Scientist: The target is an ATP-binding cassette domain-containing protein from Pseudomonadota.

Target sequence: MPEILVEGRDVARRFNQGGADVFALKPASFAIRSGDRIAFLGRSGSGKSTLLHLIAGLDVPTSGSLSWPALGRSRALRPSYIGIAFQAPSLIPTLNVVENVELPLRIMGRIPSPRSQALAALEALGLTNIADKVPQELSGGQAQRVALARAIAPRPKLILADEPTGQLDQSIARQTVDALLDSFAGGDTAVVVATHDSSVAERMTTTWLMDHGELRSSAEMAGA

Starting minibinder: MEKLKEYEIEVNNKTIIFEVDDDGKILAVFLTDKKGKVRQEKGDLSEDQRNFILFLVKYLEKER

All structures and binding outcomes here are predictions, not measurements.

The first design makes the binder edits V11K, I16Y, D48F and F52S. What happens?

Colleague: Originally, V11 touches the target's E99, E102 and L103, I16 its L95, D48 its A88, and F52 its F86 and R150. Predicted binding is weaker, so the start remains the parent sequence. No reliable binding position emerges, leaving no contacts to explain why.

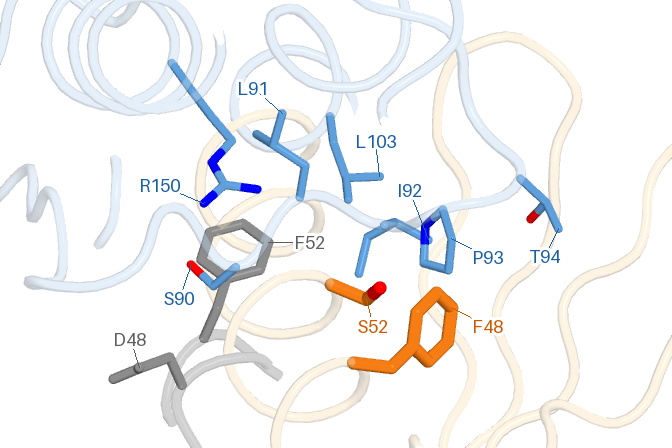
F52S and D48F overlaid on the earlier pose, with old side chains gray, new ones orange, and target residues, including S90, L91 and R150, blue. In every panel, a dashed line is a polar contact in that particular model; the text counts only contacts that most of the models share.

Scientist: What about I9V and K62A?

Colleague: I9, on the first strand, meets target L103 and I107, while K62, on the helix, grazes target R75. This is expected to be a stronger binder and becomes the parent sequence. Valine keeps both hydrophobic partners, alanine settles against R75, and binder D48 gains a hydrogen bond to target A88's backbone. Smaller side chains may allow a closer fit.

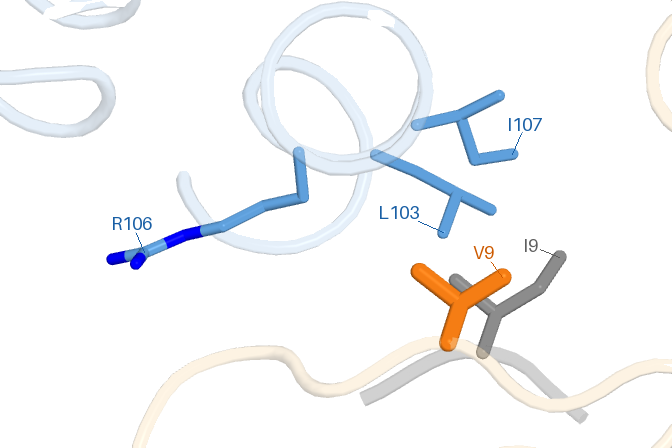
I9V beside target L103, R106 and I107.

Scientist: Next are D48S, F52Y, Y59M and E63M, all on the helix.

Colleague: D48 contacts the target's F86 and A88, F52 its F86 and R150, and Y59 its R78, P79, I107 and M108. E63 pairs with target R78. Predicted binding is stronger, and all four carry forward. Y52 keeps the ring contacts and adds a hydrogen bond to R150. S48 meets the target's A88 and S90, M59 gives up M108, and M63 touches R78 and M108. The tyrosine hydroxyl plausibly helps, though its effect isn't isolated.

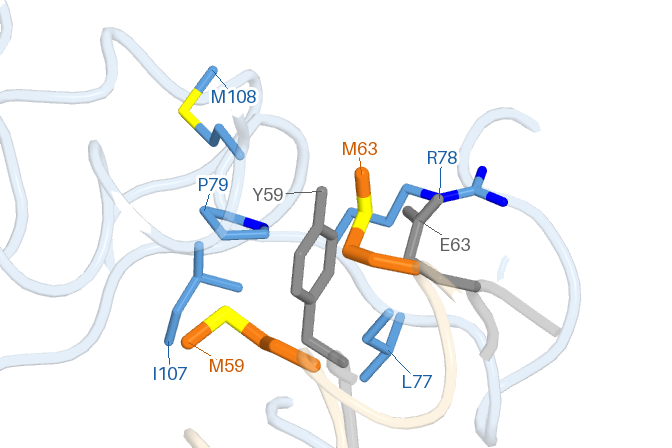
Y59M and E63M near target R78, P79, I107 and M108.

Scientist: And N12R, K14R, Q49A and L56V?

Colleague: N12, in a loop, hydrogen-bonds to target E99, with which K14 forms a salt bridge. Q49 bonds to target L91's backbone, and L56 touches target L103 and I107. The design is expected to bind more weakly. R14 keeps the bridge, but R12 approaches the positive target R115, A49 loses the backbone bond, and V56 misses L103. Binder Y52's hydrogen bond goes too. Any of these could contribute.

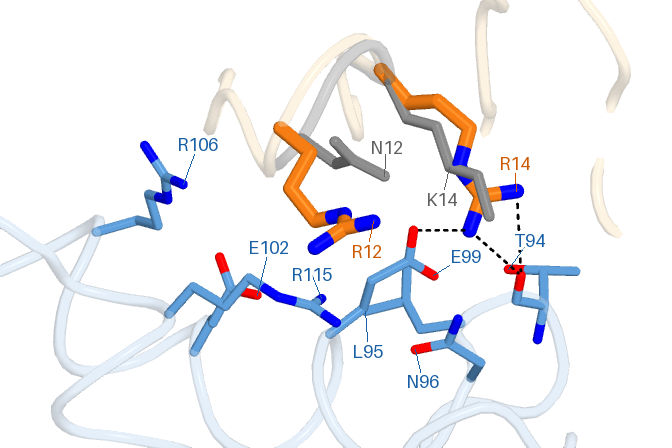
N12R and K14R near target E99 and R115.

Scientist: How do V9Y, E10A, K14F and Y52E fare?

Colleague: V9 lies against the target's L103 and I107, E10 skims its R106, K14 pairs with its E99, and Y52 engages its F86 and R150. Predicted binding is far weaker, with no dependable pose. Losing both an aromatic contact and a salt bridge may be responsible.

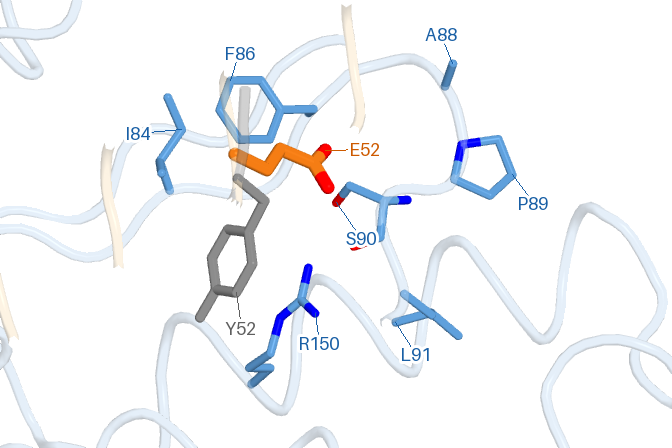
Y52E overlaid on the earlier pose, near target I84, F86 and R150.

Scientist: What follows from N12R, I53L, F55D and L60I?

Colleague: N12 bonds to target E99. On the helix, I53 touches the target's I92, F55 its L58, I82 and I84, and L60 its I107. A much weaker binder is expected. L53 and I60 keep their partners, while R12 again nears target R115. D55 forms a salt bridge with target R78 but leaves I82 and I84, probably a poor exchange for covering that hydrophobic patch.

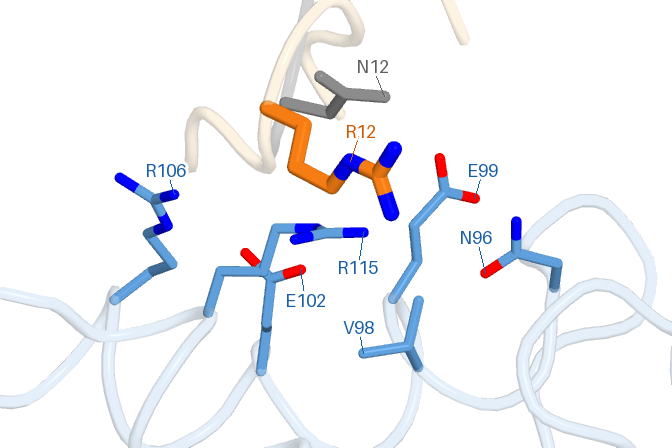
N12R beside target E99, E102 and R115.

Scientist: Take K14R, I16L and K58L.

Colleague: On the second strand, K14 pairs with target E99 and I16 touches target L95. Binder K58 rests on target L58. Predicted binding strengthens, making this the parent sequence. R14 retains the salt bridge, L16 shifts to target I92 and L103, and the binder's new L58 touches both target L58 and P79. Better hydrophobic coverage is a likely reason.

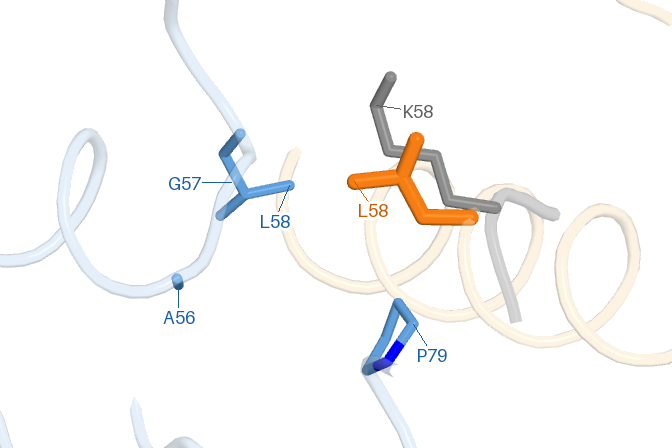
K58L beside target G57, L58 and P79.

Scientist: What about L45Y, Y52F, L56E and L58Q?

Colleague: L45, in a loop, has no lasting target partner. Y52 meets the target's I84, F86 and R150, L56 its L103 and I107, and binder L58 its L58 and P79. Binding is predicted to be far weaker. Y45 stays unengaged, F52 cannot hydrogen-bond to R150, and Q58 trades its packing for a bond to target R78. E56 puts a charge against I107, which is probably costly.

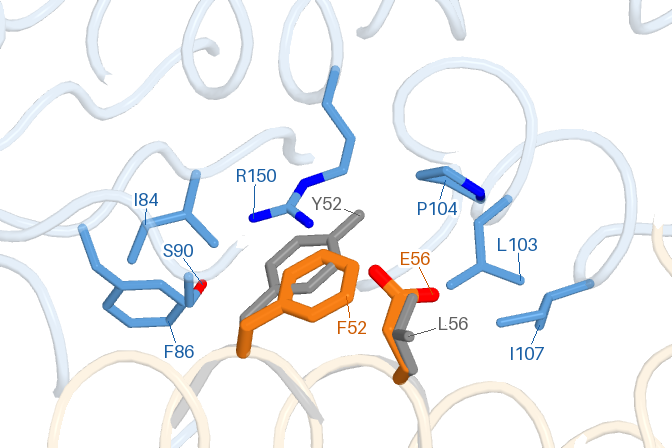
Y52F and L56E near target F86, L103, I107 and R150.

Scientist: And V9T with L31E?

Colleague: V9 touches target L103 and I107, and L31, on the third strand, touches target T94 and L95. This one is expected to be a weaker binder. T9 loses L103, while E31 hydrogen-bonds to T94 but leaves L95. Polar groups seem to compensate poorly for the lost nonpolar contact.

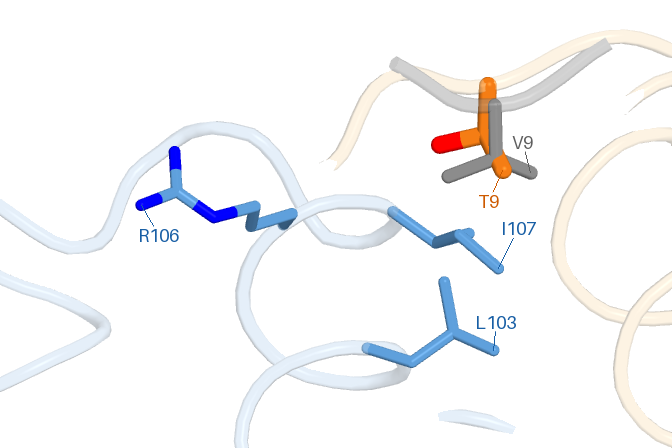
V9T beside target L103, R106 and I107.

Scientist: How about N12L, Y52I, F55Y and A62D?

Colleague: N12 bonds to the target's E99 and Y52 to its R150. F55 covers target L58, P79, I82 and I84, and A62 also touches P79. Predicted binding weakens sharply. The binder cannot be placed reliably, so the cause is uncertain, though neither leucine nor isoleucine can make side-chain hydrogen bonds.

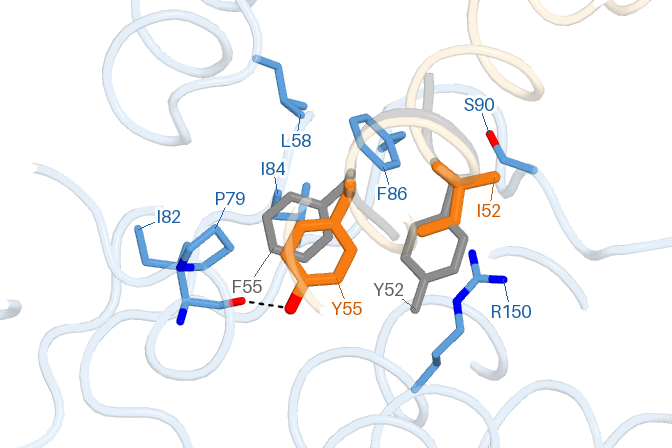
F55Y and Y52I near target I82, I84, F86 and R150.

Scientist: What do N51I, Y52W, F55M and M59W do?

Colleague: N51 and Y52 share target F86, F55 covers the patch around target I82, and M59 touches target P79, S80, P104 and I107. The expectation is a much weaker binder. I51 keeps F86, W52 reaches target I92 and L103 but lacks the bond to target R150, M55 loses P79 and I82, and W59 bonds to target L77's backbone. Contacts disappear elsewhere, suggesting the bulky rings disturb the fit.

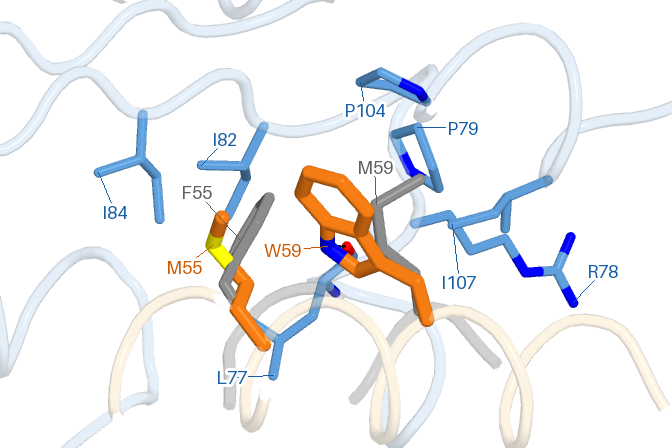
M59W and F55M near target L77, P79, I82 and I84.

Scientist: Consider N12Y, S48H, Y52A and M59T.

Colleague: N12 bonds to the target's E99, S48 touches its A88 and S90, Y52 its I84, F86 and R150, and M59 the surface around its P79 and I107. Predicted binding is far weaker, and no trustworthy arrangement appears. Shrinking binder positions 52 and 59 may leave too little contact along the helix.

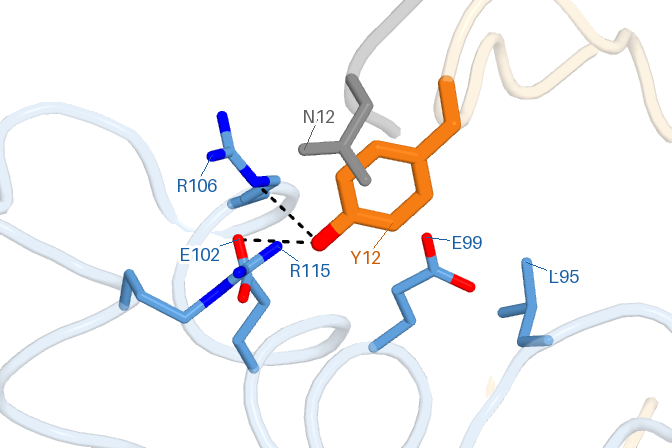
N12Y beside target E99, E102 and R115.

Scientist: What happens with N12R, L54I and L58Y?

Colleague: N12 bonds to target E99, and binder L54 and L58 both lean on the target's L58. This is expected to be a far weaker binder. Y58 keeps its partners, but I54 only brushes the target. R12 gains a salt bridge with E99 yet sits near target R115, so repulsion and looser packing may outweigh that gain.

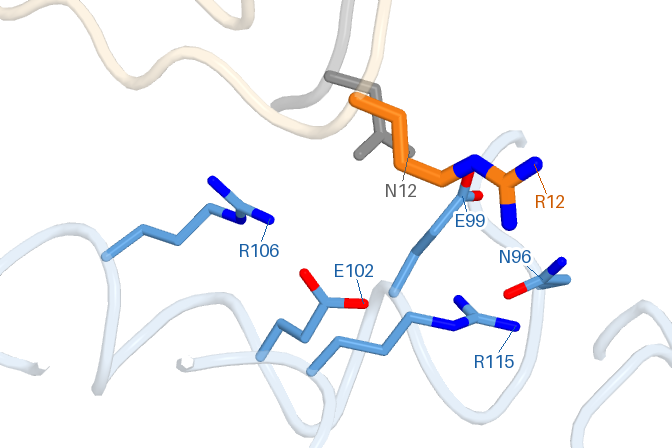
N12R near target N96, E99 and R115.

Scientist: And F30V, N51L, L54K and L60I?

Colleague: F30, on the third strand, has no consistent target partner. N51 touches the target's F86, L54 its L58, and L60 its I107. Predicted binding is stronger, giving a new parent sequence. V30 stays unengaged, the others keep their partners, and binder V38 now meets target T94. K54 adds a hydrogen bond to target L58's backbone. That bond may help, as may leucine's nonpolar surface against F86.

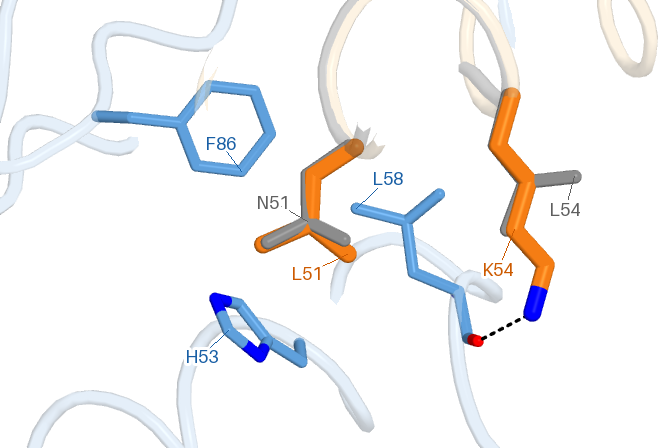
N51L and L54K near target H53, L58 and F86.

Scientist: How do V11I, V38I and S46T compare?

Colleague: V11 touches the target's E99, V38 on the fourth strand its T94, and S46 in a loop grazes its P89. Predicted binding is essentially unchanged, so the parent sequence stays. I11 adds target L95 and I38 keeps T94, while T46 has no stable contact and binder S48 loses its bond to target A88. Gains and losses may cancel.

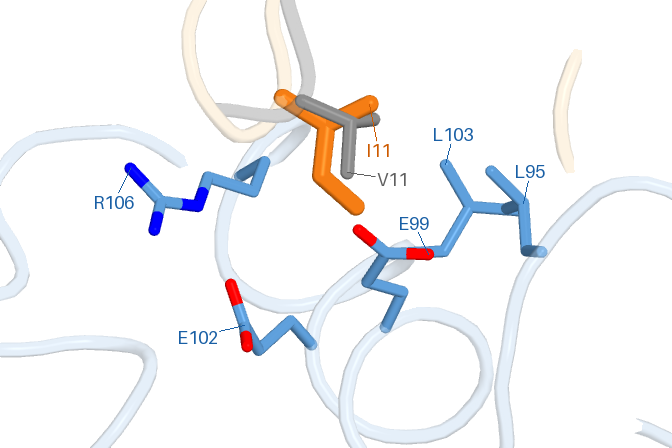
V11I beside target L95, E99 and L103.

Scientist: What about R14L and K54P?

Colleague: R14 pairs with target E99, and K54 bonds to target L58's backbone. A far weaker binder is expected. L14 only skims target L95 and E99, and P54 loses regular contact. Both polar links are gone, and proline, lacking a backbone amide hydrogen, may also distort the helix.

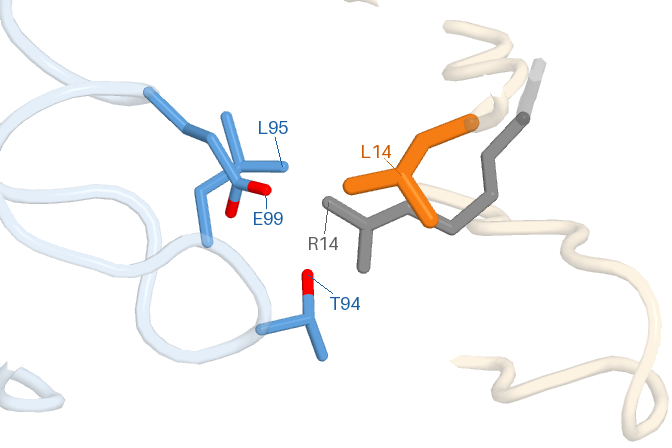
R14L beside target T94, L95 and E99.

Scientist: And V9R, E10R, F18Y and Y52K?

Colleague: V9 meets the target's L103 and I107, E10 and F18 brush its R106 and L103 respectively, and Y52 contacts its I84, F86, S90 and R150. Predicted binding is much weaker, with no credible pose. Positive charges at hydrophobic sites near target arginines are a plausible cause.

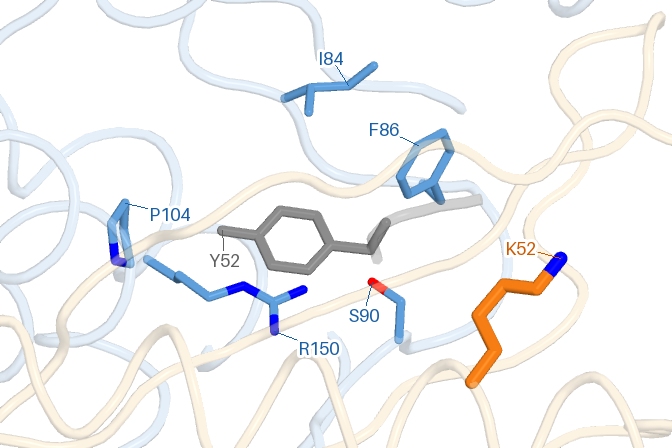
Y52K overlaid on the earlier pose, near target I84, F86 and R150.

Scientist: Which design is best overall?

Colleague: The one carrying I9V, K14R, I16L, F30V, D48S, N51L, F52Y, L54K, K58L, Y59M, L60I, K62A and E63M. Its interface is confidently modelled, and predicted binding is far stronger than at the start.

Final sequence: MEKLKEYEVEVNNRTLIFEVDDDGKILAVVLTDKKGKVRQEKGDLSESQRLYIKFLVLMIEAMR

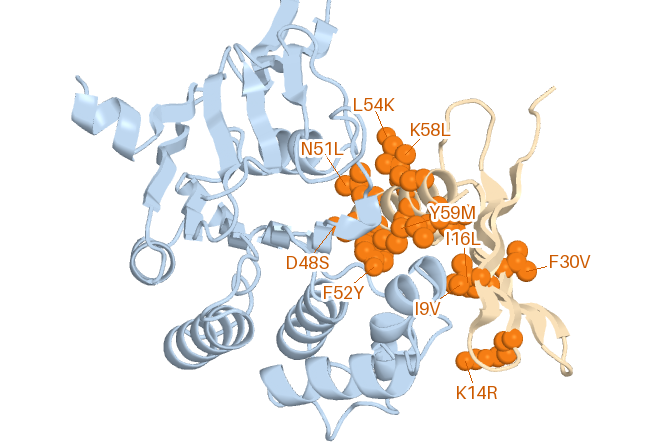
The final complex, with the target pale blue, the binder pale orange, and side chains that differ from the start as orange spheres.

Scientist: So what does this target want from a binder?

Colleague: Edits come in groups, so individual preferences are inferences. The predictions favor a largely hydrophobic helix face. Tyrosine at binder position 52 offers a ring to target F86 and a hydroxyl to target R150, and every design without an aromatic residue there lacks a reliable pose. F55 covers target I82 and I84, L56, M59 and I60 gather around target I107, and leucines at 51 and 58 extend that face. On the strands, moderately sized nonpolar residues at 9, 16 and 31 suit target L103, I92 and L95.

The favored polar links are neutral N12 to target E99 and R115, lysine or arginine at 14 to E99, and S48, Q49 and K54 to the target's backbone. The predictions argue against arginine at binder position 12, acidic residues at 31, 55 or 56, polar or bulky residues at 9, tryptophans together at 52 and 59, and proline within the helix.